Scientist: The target is a thioesterase-like superfamily protein from Pseudomonadota: MRWELREKGRYNSTLGPMSVMQRADGTVVVRTVPGHLQGNLADNVHGGAILTQVDISMFVCARLNGSLREGPGVTLDLSTHFVGAGKVGVPMDCEVEIIKETGRMLFLRGLVKQQGISICAYTGTIRKMPGRKMGARSGSPS

The starting design is a 64-residue minibinder: SKFSERLAEVSRRLFGTPEEKEIARKAVAYFKKLEREGWVDFRSFESKEDLLEQLKRIAKAAEQ

In silico complex, binder last:
């Protein structure tokens, strides 16, 4: 993994360090620790920061699955239900799985959790764009 | 090499005060624990100050 080569990457640097795991059942988990920039005055994580992590996590999952090997993807939609308050300073886990893959589409779903408690449920769609280049996305960051 | 090892190495070069070193030590321990549990760690930063801010968050989270 190239930590120093994020300048055109899929990750927002304000989310800080990122840890990724794939569970035995194929679920991918992306962990960050939200900071003050991701929180409101009560130190609850803003919905926008959760959405940002979800979007990044869907692409992490798609990359690990090998679904973007032939070109970049774009988010077509992301639907979320905020079901609990997120806390700044607590590790935040975005669980993601591919529900269905076609030639052009990835359909994904998951939960965002802190300490086992769900704070967001979501579904999303990535459109695959094989043969297109988005600054050398075909196998390397640009 | 593992991210936690690279982080320890970079931190020794960048951080000199006892407070900074303790923050770095806690962050390294956090990532070492995750790596033993099967996580792959990575991060990006723009500067020494950016890195220190990120590690402060990790060190605080590791205390919980």
């Amino acid at each position: 993994m190239r930590w120093e080569l994020r300048e055109k990457g899929r990750y927002n640097s304000t989310l800080g360090p990122m840890s990724v795991m794939q569970r035995a059942d194929g679920t991918v988990v992306v962990r960050t620790v939200p900071g003050h920039l991701q929180g409101n005055l009560a130190d609850n994580v803003h919905g926008g920061a959760i959405l940002t992590q979800v979007d990044i996590s869907m692409f992490v999952c798609a990359r690990l699955n090998g679904s973007l090997r032939e070109g970049p993807g774009v988010t077509l939609d992301l639907s979320t239900h905020f079901v609990g308050a997120g806390k700044v300073g607590v590790p935040m886990d975005c669980e993601v799985e591919i529900i269905k893959e076609t030639g052009r589409m990835l359909f994904l779903r998951g939960l965002v959790k802190q300490q086992g408690i769900s704070i967001c449920a979501y579904t999303g769609t990535i459109r695959k764009m094989p043969g297109r280049k988005m600054g050398a996305r075909s196998g390397s960051p640009s | 090499s593992k991210f936690s090892e690279r982080l320890a190495e970079v931190s020794r070069r960048l951080f000199g005060t006892p407070e900074e070193k303790e923050i770095a030590r806690k962050a390294v321990a956090y990532f070492k624990k995750l790596e033993r549990e099967g996580w792959v760690d990575f991060r990006s930063f723009e500067s020494k100050e950016d890195l220190l801010e990120q590690l402060k968050r990790i060190a605080k989270a590791a205390e919980q």

Where do they meet?

Colleague: Every structure and effect here is computed, not measured. The binder's strand pairs with target Met18 and Val20, and the adjoining binder Trp39 lies across target Ser19, Val20, Met21, Val29 and Arg31. The binder's third helix covers the target around Pro17 and Val33.

Scientist: Take the best design so far as the parent sequence for each mutant. What do the binder swaps p.Asp41His and p.Ile58Gly do together?

Colleague: Strand residue Asp41 hydrogen-bonds to target Ser19, and third-helix Ile58 rests on target Pro17 and Val33. The pair is predicted to be helpful and is kept. His41 retains the bond and Gly58 loses both contacts, while binder Arg57 gains target Leu15, Gly16 and Pro17. Neither swap can be credited alone.

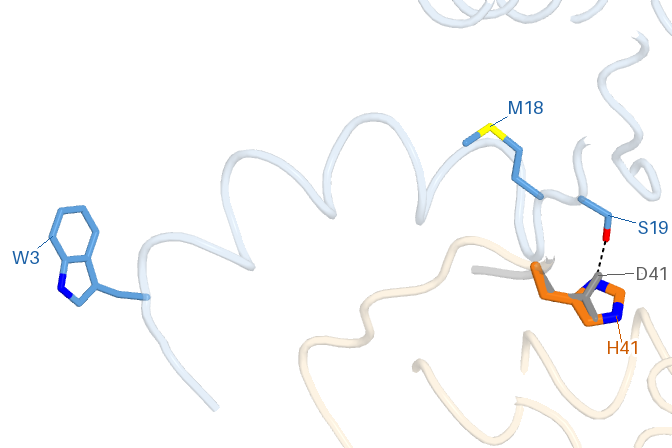
The p.Asp41His swap, old side chain gray and new orange, with target Trp3, Met18 and Ser19 in blue. Throughout, dashed lines are the polar contacts of just the one model drawn; some don't hold up in repeat predictions, and the text doesn't count them.

Scientist: What about p.Arg43Gly?

Colleague: In this parent sequence, strand residue Arg43 has no lasting target contact. The modelled interaction gets stronger, so the swap stays. Gly43 forms a backbone hydrogen bond with target Arg6, and the binder's first helix gains target Glu4 and Leu5, though binder Arg57 and Gln64 lose some packing. Glycine's flexibility may permit the new backbone pairing.

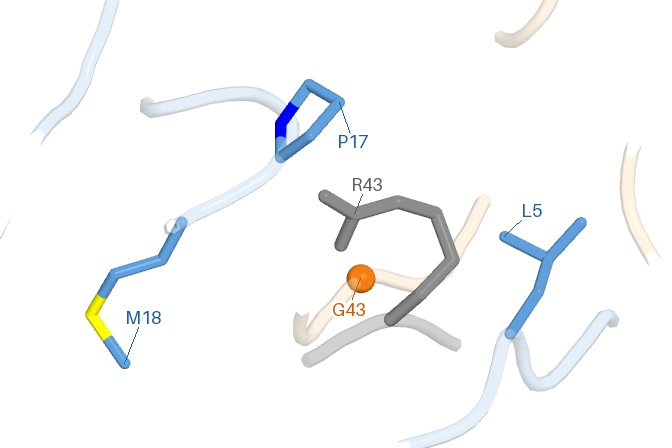
The p.Arg43Gly swap with target Leu5, Pro17 and Met18.

Scientist: And p.Asp50Leu, in the third helix?

Colleague: Asp50 only grazes target Ser13. This mutant scores below the parent sequence. Leu50 settles against that serine, but the first helix loses target Glu4 and Leu5. A greasy group against a polar hydroxyl probably offers little in return.

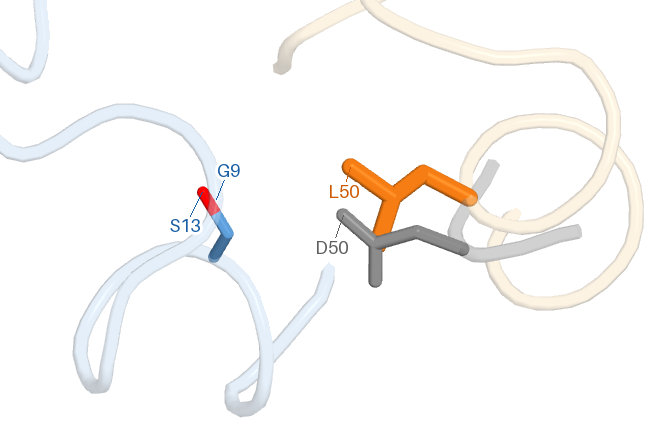
The p.Asp50Leu swap with target Gly9 and Ser13.

Scientist: How does p.Arg57Met fare, in the same helix?

Colleague: Arg57 hydrogen-bonds to the backbone of target Thr14 and Leu15 and lies against target Val33 and Gly35. The swap is predicted to be harmless, but without a gain it is not kept. Methionine preserves only the packing, suggesting that those bonds add little overall.

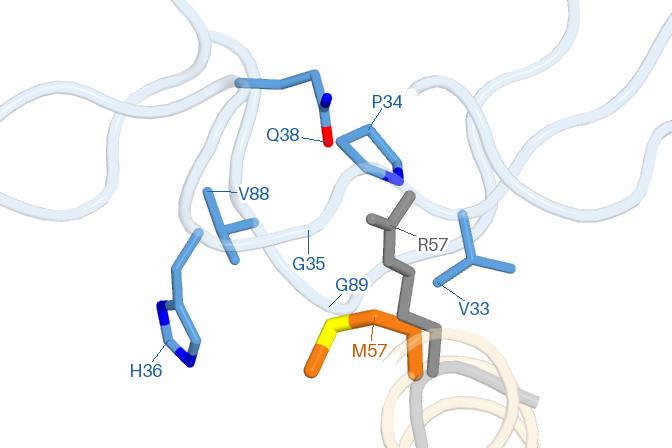
The p.Arg57Met swap with nearby target residues, including Val33, Gly35 and Gln38.

Scientist: What happens with p.Leu7His plus p.Tyr30Glu?

Colleague: First-helix Leu7 touches target Leu5, and second-helix Tyr30 skims target Arg31, Val33 and Pro91. The pair is heavily disfavored by the calculation, which finds no reliable placement for the binder. Polar replacements may disrupt hydrophobic packing, perhaps within the binder itself, but either could be responsible.

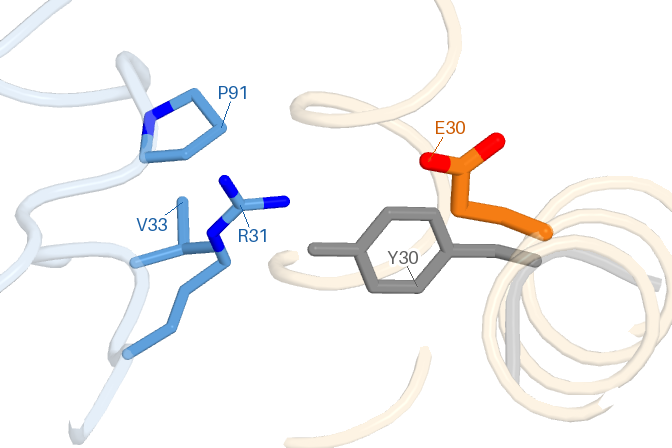
The p.Tyr30Glu swap with target Arg31, Val33 and Pro91.

Scientist: And p.Lys2Ser with p.Gly58Ile?

Colleague: Neither Lys2, near the amino terminus, nor Gly58 holds a target contact. This mutant scores above the parent sequence and replaces it. Ser2 stays free, while the restored Ile58 again covers target Pro17 and Val33. Binder Phe3, Phe42 and Arg57 lose contacts with target Glu4, Trp3 and Thr14, respectively. Covering a nonpolar patch with isoleucine plausibly explains the gain, although that swap is not tested alone.

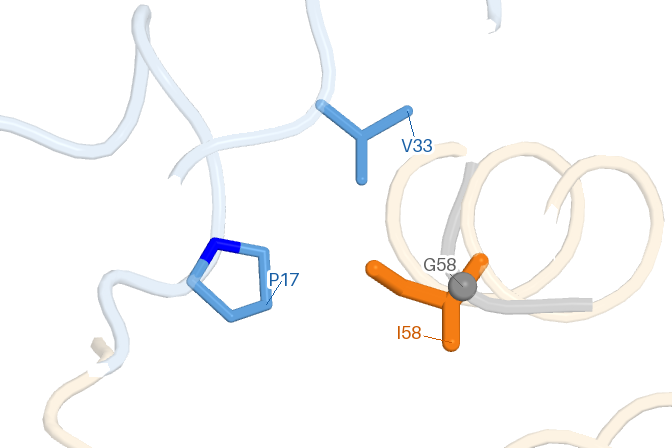
The p.Gly58Ile swap with target Pro17 and Val33.

Scientist: What of p.Trp39Ala with p.Phe42Val?

Colleague: Loop residue Trp39 spans the target's sheet around Met21, while strand residue Phe42 sits on target Met18 and Val20. The modelled interaction gets weaker. Ala39 reaches only target Met21. Val42 keeps the backbone bond to target Met18 and trades Val20 for Trp3 and Tyr11. The smaller side chains probably bury less surface.

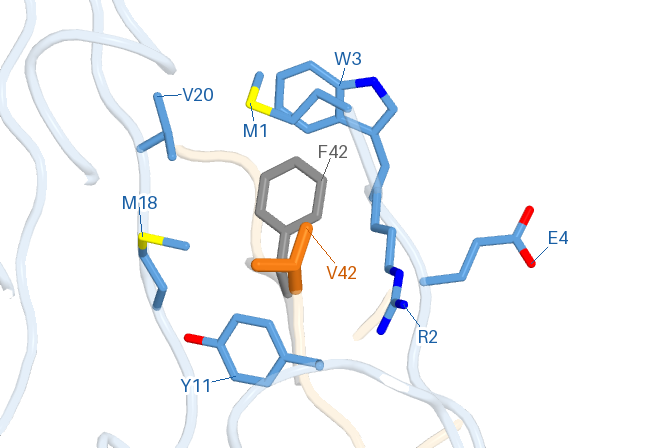
The p.Phe42Val swap with target residues including Trp3, Tyr11, Met18 and Val20.

Scientist: What does p.Ser2Thr do?

Colleague: Ser2 has no regular partner on the target, and the swap is predicted to be neutral. Thr2 finds none either, which may be why. Binder Gln54 leaves target Gly16 at no evident cost.

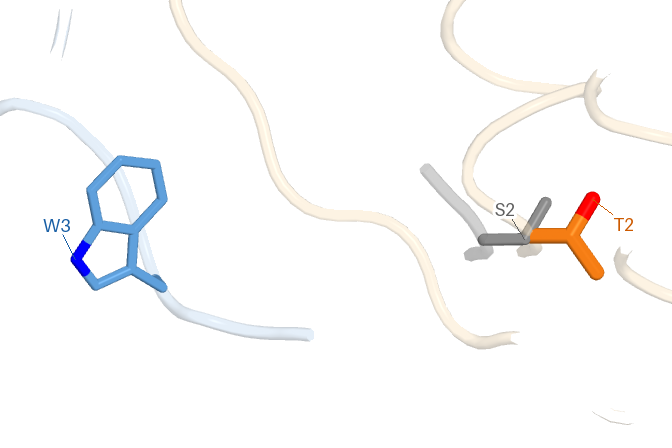
The p.Ser2Thr swap with target Trp3.

Scientist: How about p.Ser4Arg and p.Phe31Arg?

Colleague: First-helix Ser4 makes no persistent target contact, whereas second-helix Phe31 rests on target Pro17. Together they are expected to hurt badly. Arg31 meets target Trp3 instead, and Arg4 just brushes it. Binder Ile58 also loses target Val33, although binder Lys60 gains target Gly89. Aromatic rings pack well on proline, so losing that pairing may matter, but Arg4 could contribute too.

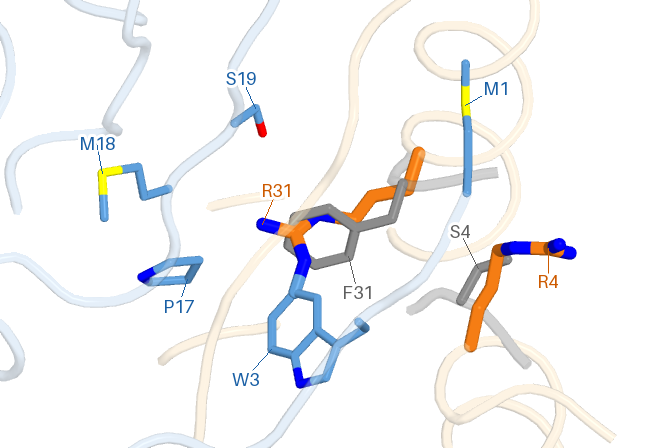
The p.Phe31Arg and p.Ser4Arg swaps with target residues including Trp3 and Pro17.

Scientist: And p.Ser1Ile?

Colleague: Ser1, at the chain's tip, has no stable hold on the target. The mutant scores level with the parent sequence. Ile1 adds a backbone hydrogen bond to target Trp3, probably worth little at a flexible end.

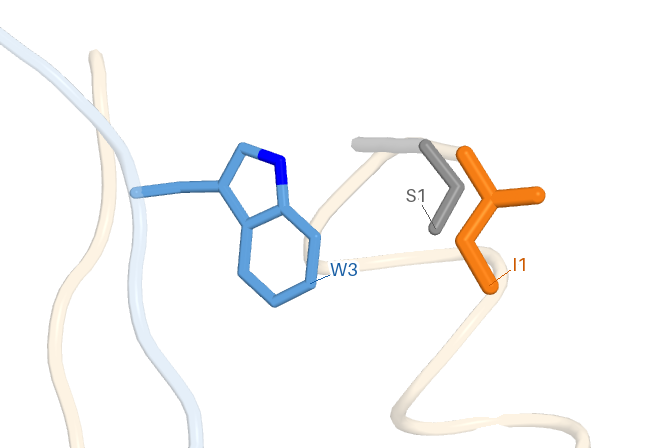
The p.Ser1Ile swap with target Trp3.

Scientist: What follows from p.Leu7Phe with p.Ser44Tyr?

Colleague: Leu7 now lacks a consistent target contact, and strand residue Ser44 skims target Lys8, Tyr11 and Ser13. The pair is predicted to be harmful. Yet Phe7 reaches target Trp3, and Tyr44 lies along target Arg6, Glu7, Lys8 and Ser13. These added contacts do not explain the decline.

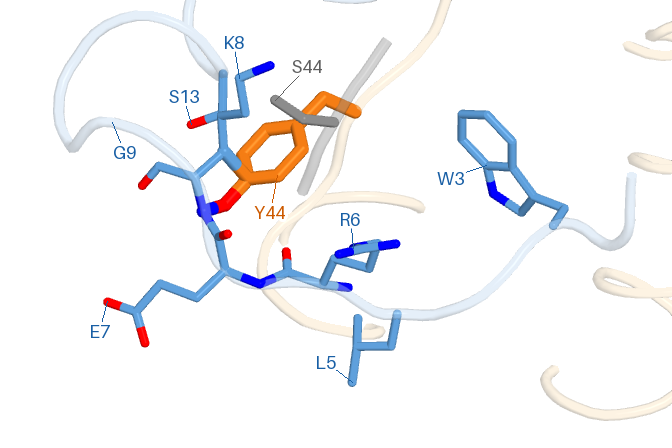
The p.Ser44Tyr swap with target residues including Arg6, Glu7, Lys8 and Ser13.

Scientist: What about p.His41Asn?

Colleague: His41 hydrogen-bonds to target Ser19. The modelled interaction is essentially unchanged. Asn41 makes that bond too, and binder Val10 picks up target Leu5. A polar partner seems sufficient here, with or without a ring.

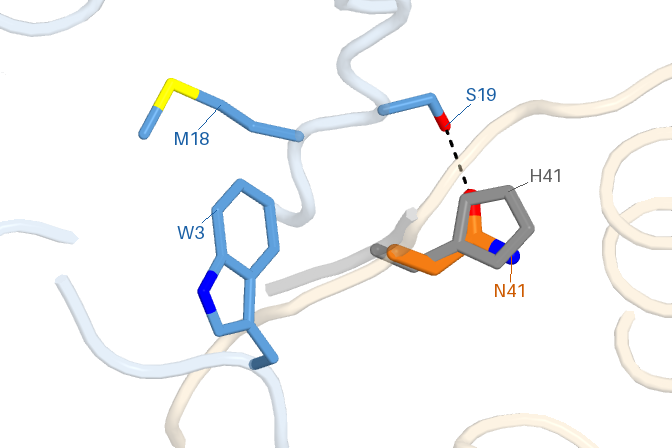
The p.His41Asn swap with target Trp3, Met18 and Ser19.

Scientist: And p.Phe3Ile with p.Trp39Ile?

Colleague: First-helix Phe3 lies against target Trp3 and Leu5, and binder Trp39 covers its patch of sheet. This mutant scores far below the parent sequence. No dependable arrangement emerges, so new contacts are unknown. Isoleucine is hydrophobic, but may be a poor substitute for a broad ring at one or both sites.

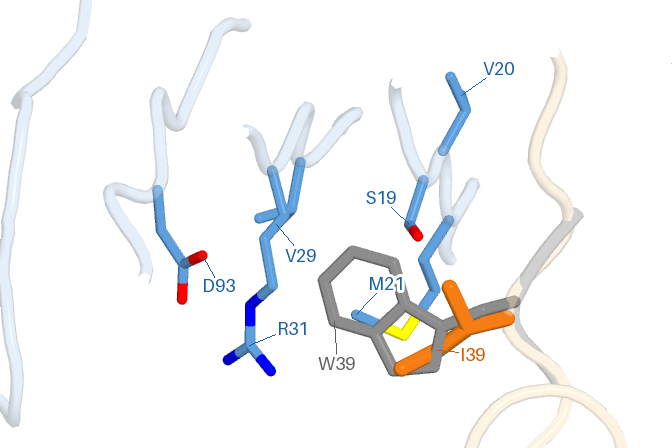
The p.Trp39Ile swap with target residues including Met21, Val29 and Arg31.

Scientist: How do p.Phe3Trp and p.Gln64Tyr fare?

Colleague: Phe3 has those same partners, and terminal Gln64 grazes target Gly89, Val90 and Gln115. The calculation has no real preference. The new tryptophan only brushes target Trp3 and Pro17, as Tyr64 does target Val90 and Gln115. The precise packing of binder Phe3 thus seems dispensable.

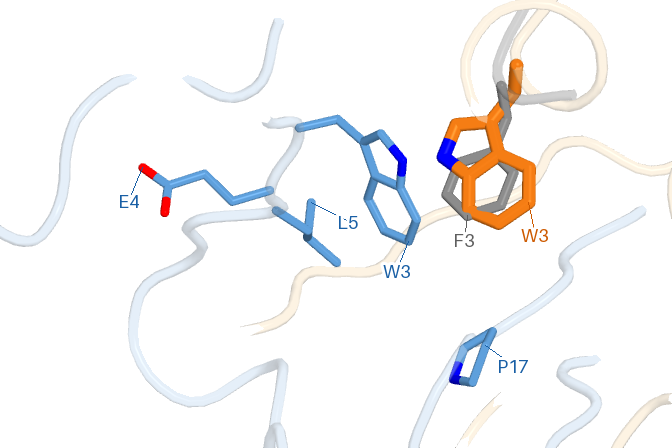
The p.Phe3Trp swap with target Trp3, Glu4, Leu5 and Pro17.

Scientist: What about p.Phe3Met with p.Trp39Lys?

Colleague: These replace the rings on target Trp3 and Leu5 and on the sheet around target Met21. The modelled interaction gets much weaker, with no trustworthy placement. Lysine lacks a flat face and would bring positive charge near target Arg31. That is a plausible cause, though the methionine's share is unknown.

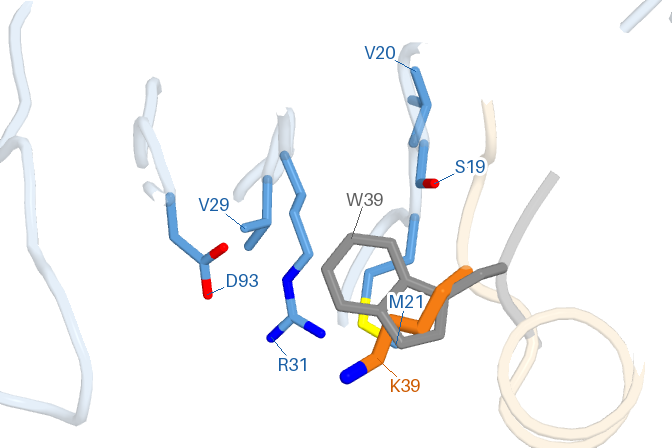
The p.Trp39Lys swap, overlaid on the parent sequence's pose, with target residues including Met21, Val29 and Arg31.

Scientist: And p.Phe45Leu with p.Glu46Trp?

Colleague: Strand residue Phe45 rests on target Leu5, and loop residue Glu46 lightly touches target Glu7 and Ser13. The pair is disfavored by the calculation. Leu45 meets target Trp3, Glu4 and Leu5 and bonds to the backbone of target Arg6, while Trp46 covers target Lys8, Gly9 and Ser13. The contacts leave this result unexplained.

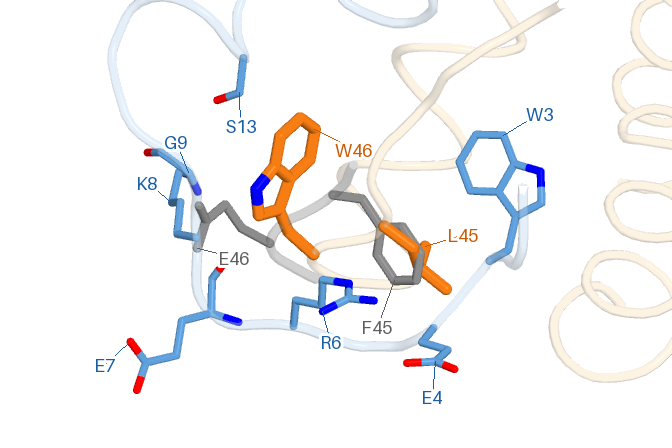
The p.Glu46Trp and p.Phe45Leu swaps with target residues including Trp3, Arg6, Lys8 and Ser13.

Scientist: What do p.Phe42Tyr and p.Ser44Asn do?

Colleague: Phe42 sits on target Met18 and Val20, and Ser44 skims target Lys8, Tyr11 and Ser13. The swaps are expected to make little difference. Tyr42 preserves the packing and backbone bond, probably because the ring remains, while Asn44 merely grazes target Trp3 and Glu4.

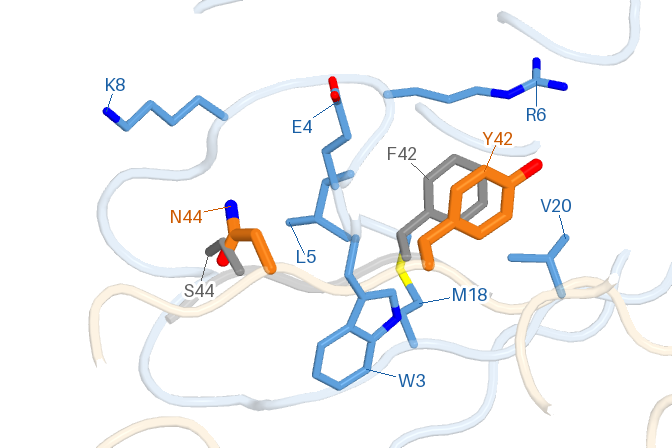
The p.Phe42Tyr and p.Ser44Asn swaps with target residues including Trp3, Glu4, Met18 and Val20.

Scientist: Which design ranks highest overall?

Colleague: The one carrying p.Lys2Ser, p.Asp41His and p.Arg43Gly, with Ile58 restored. It scores far above the start, and its interface is confidently predicted: SSFSERLAEVSRRLFGTPEEKEIARKAVAYFKKLEREGWVHFGSFESKEDLLEQLKRIAKAAEQ

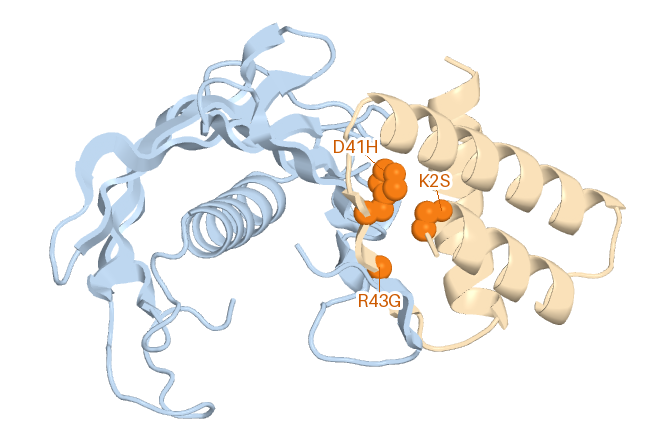
The final complex, target pale blue and binder pale orange, with side chains that differ from the start as orange spheres.

Scientist: So what does this target want from a binder?

Colleague: The predictions favor a strand whose residues 40 and 42 pair with the backbone of target Val20 and Met18. Along it, they favor a hydrogen-bonding side chain at 41 for target Ser19, an aromatic ring at 42, and glycine over arginine at 43. They also favor nonpolar cover around it: binder Trp39 on the target's sheet, Phe31 on target Pro17, and Ile58 on target Pro17 and Val33. Those packing preferences are inferred from paired swaps. Binder position 57 accepts arginine or methionine, and the chain ends are tolerant.

The predictions argue against shrinking Trp39, putting charge in place of the rings at 30, 31 or 39, and adding bulk at 44, 46 or 50 near target Ser13, even when that creates contacts. Of these, only the swap at 50 is tested alone.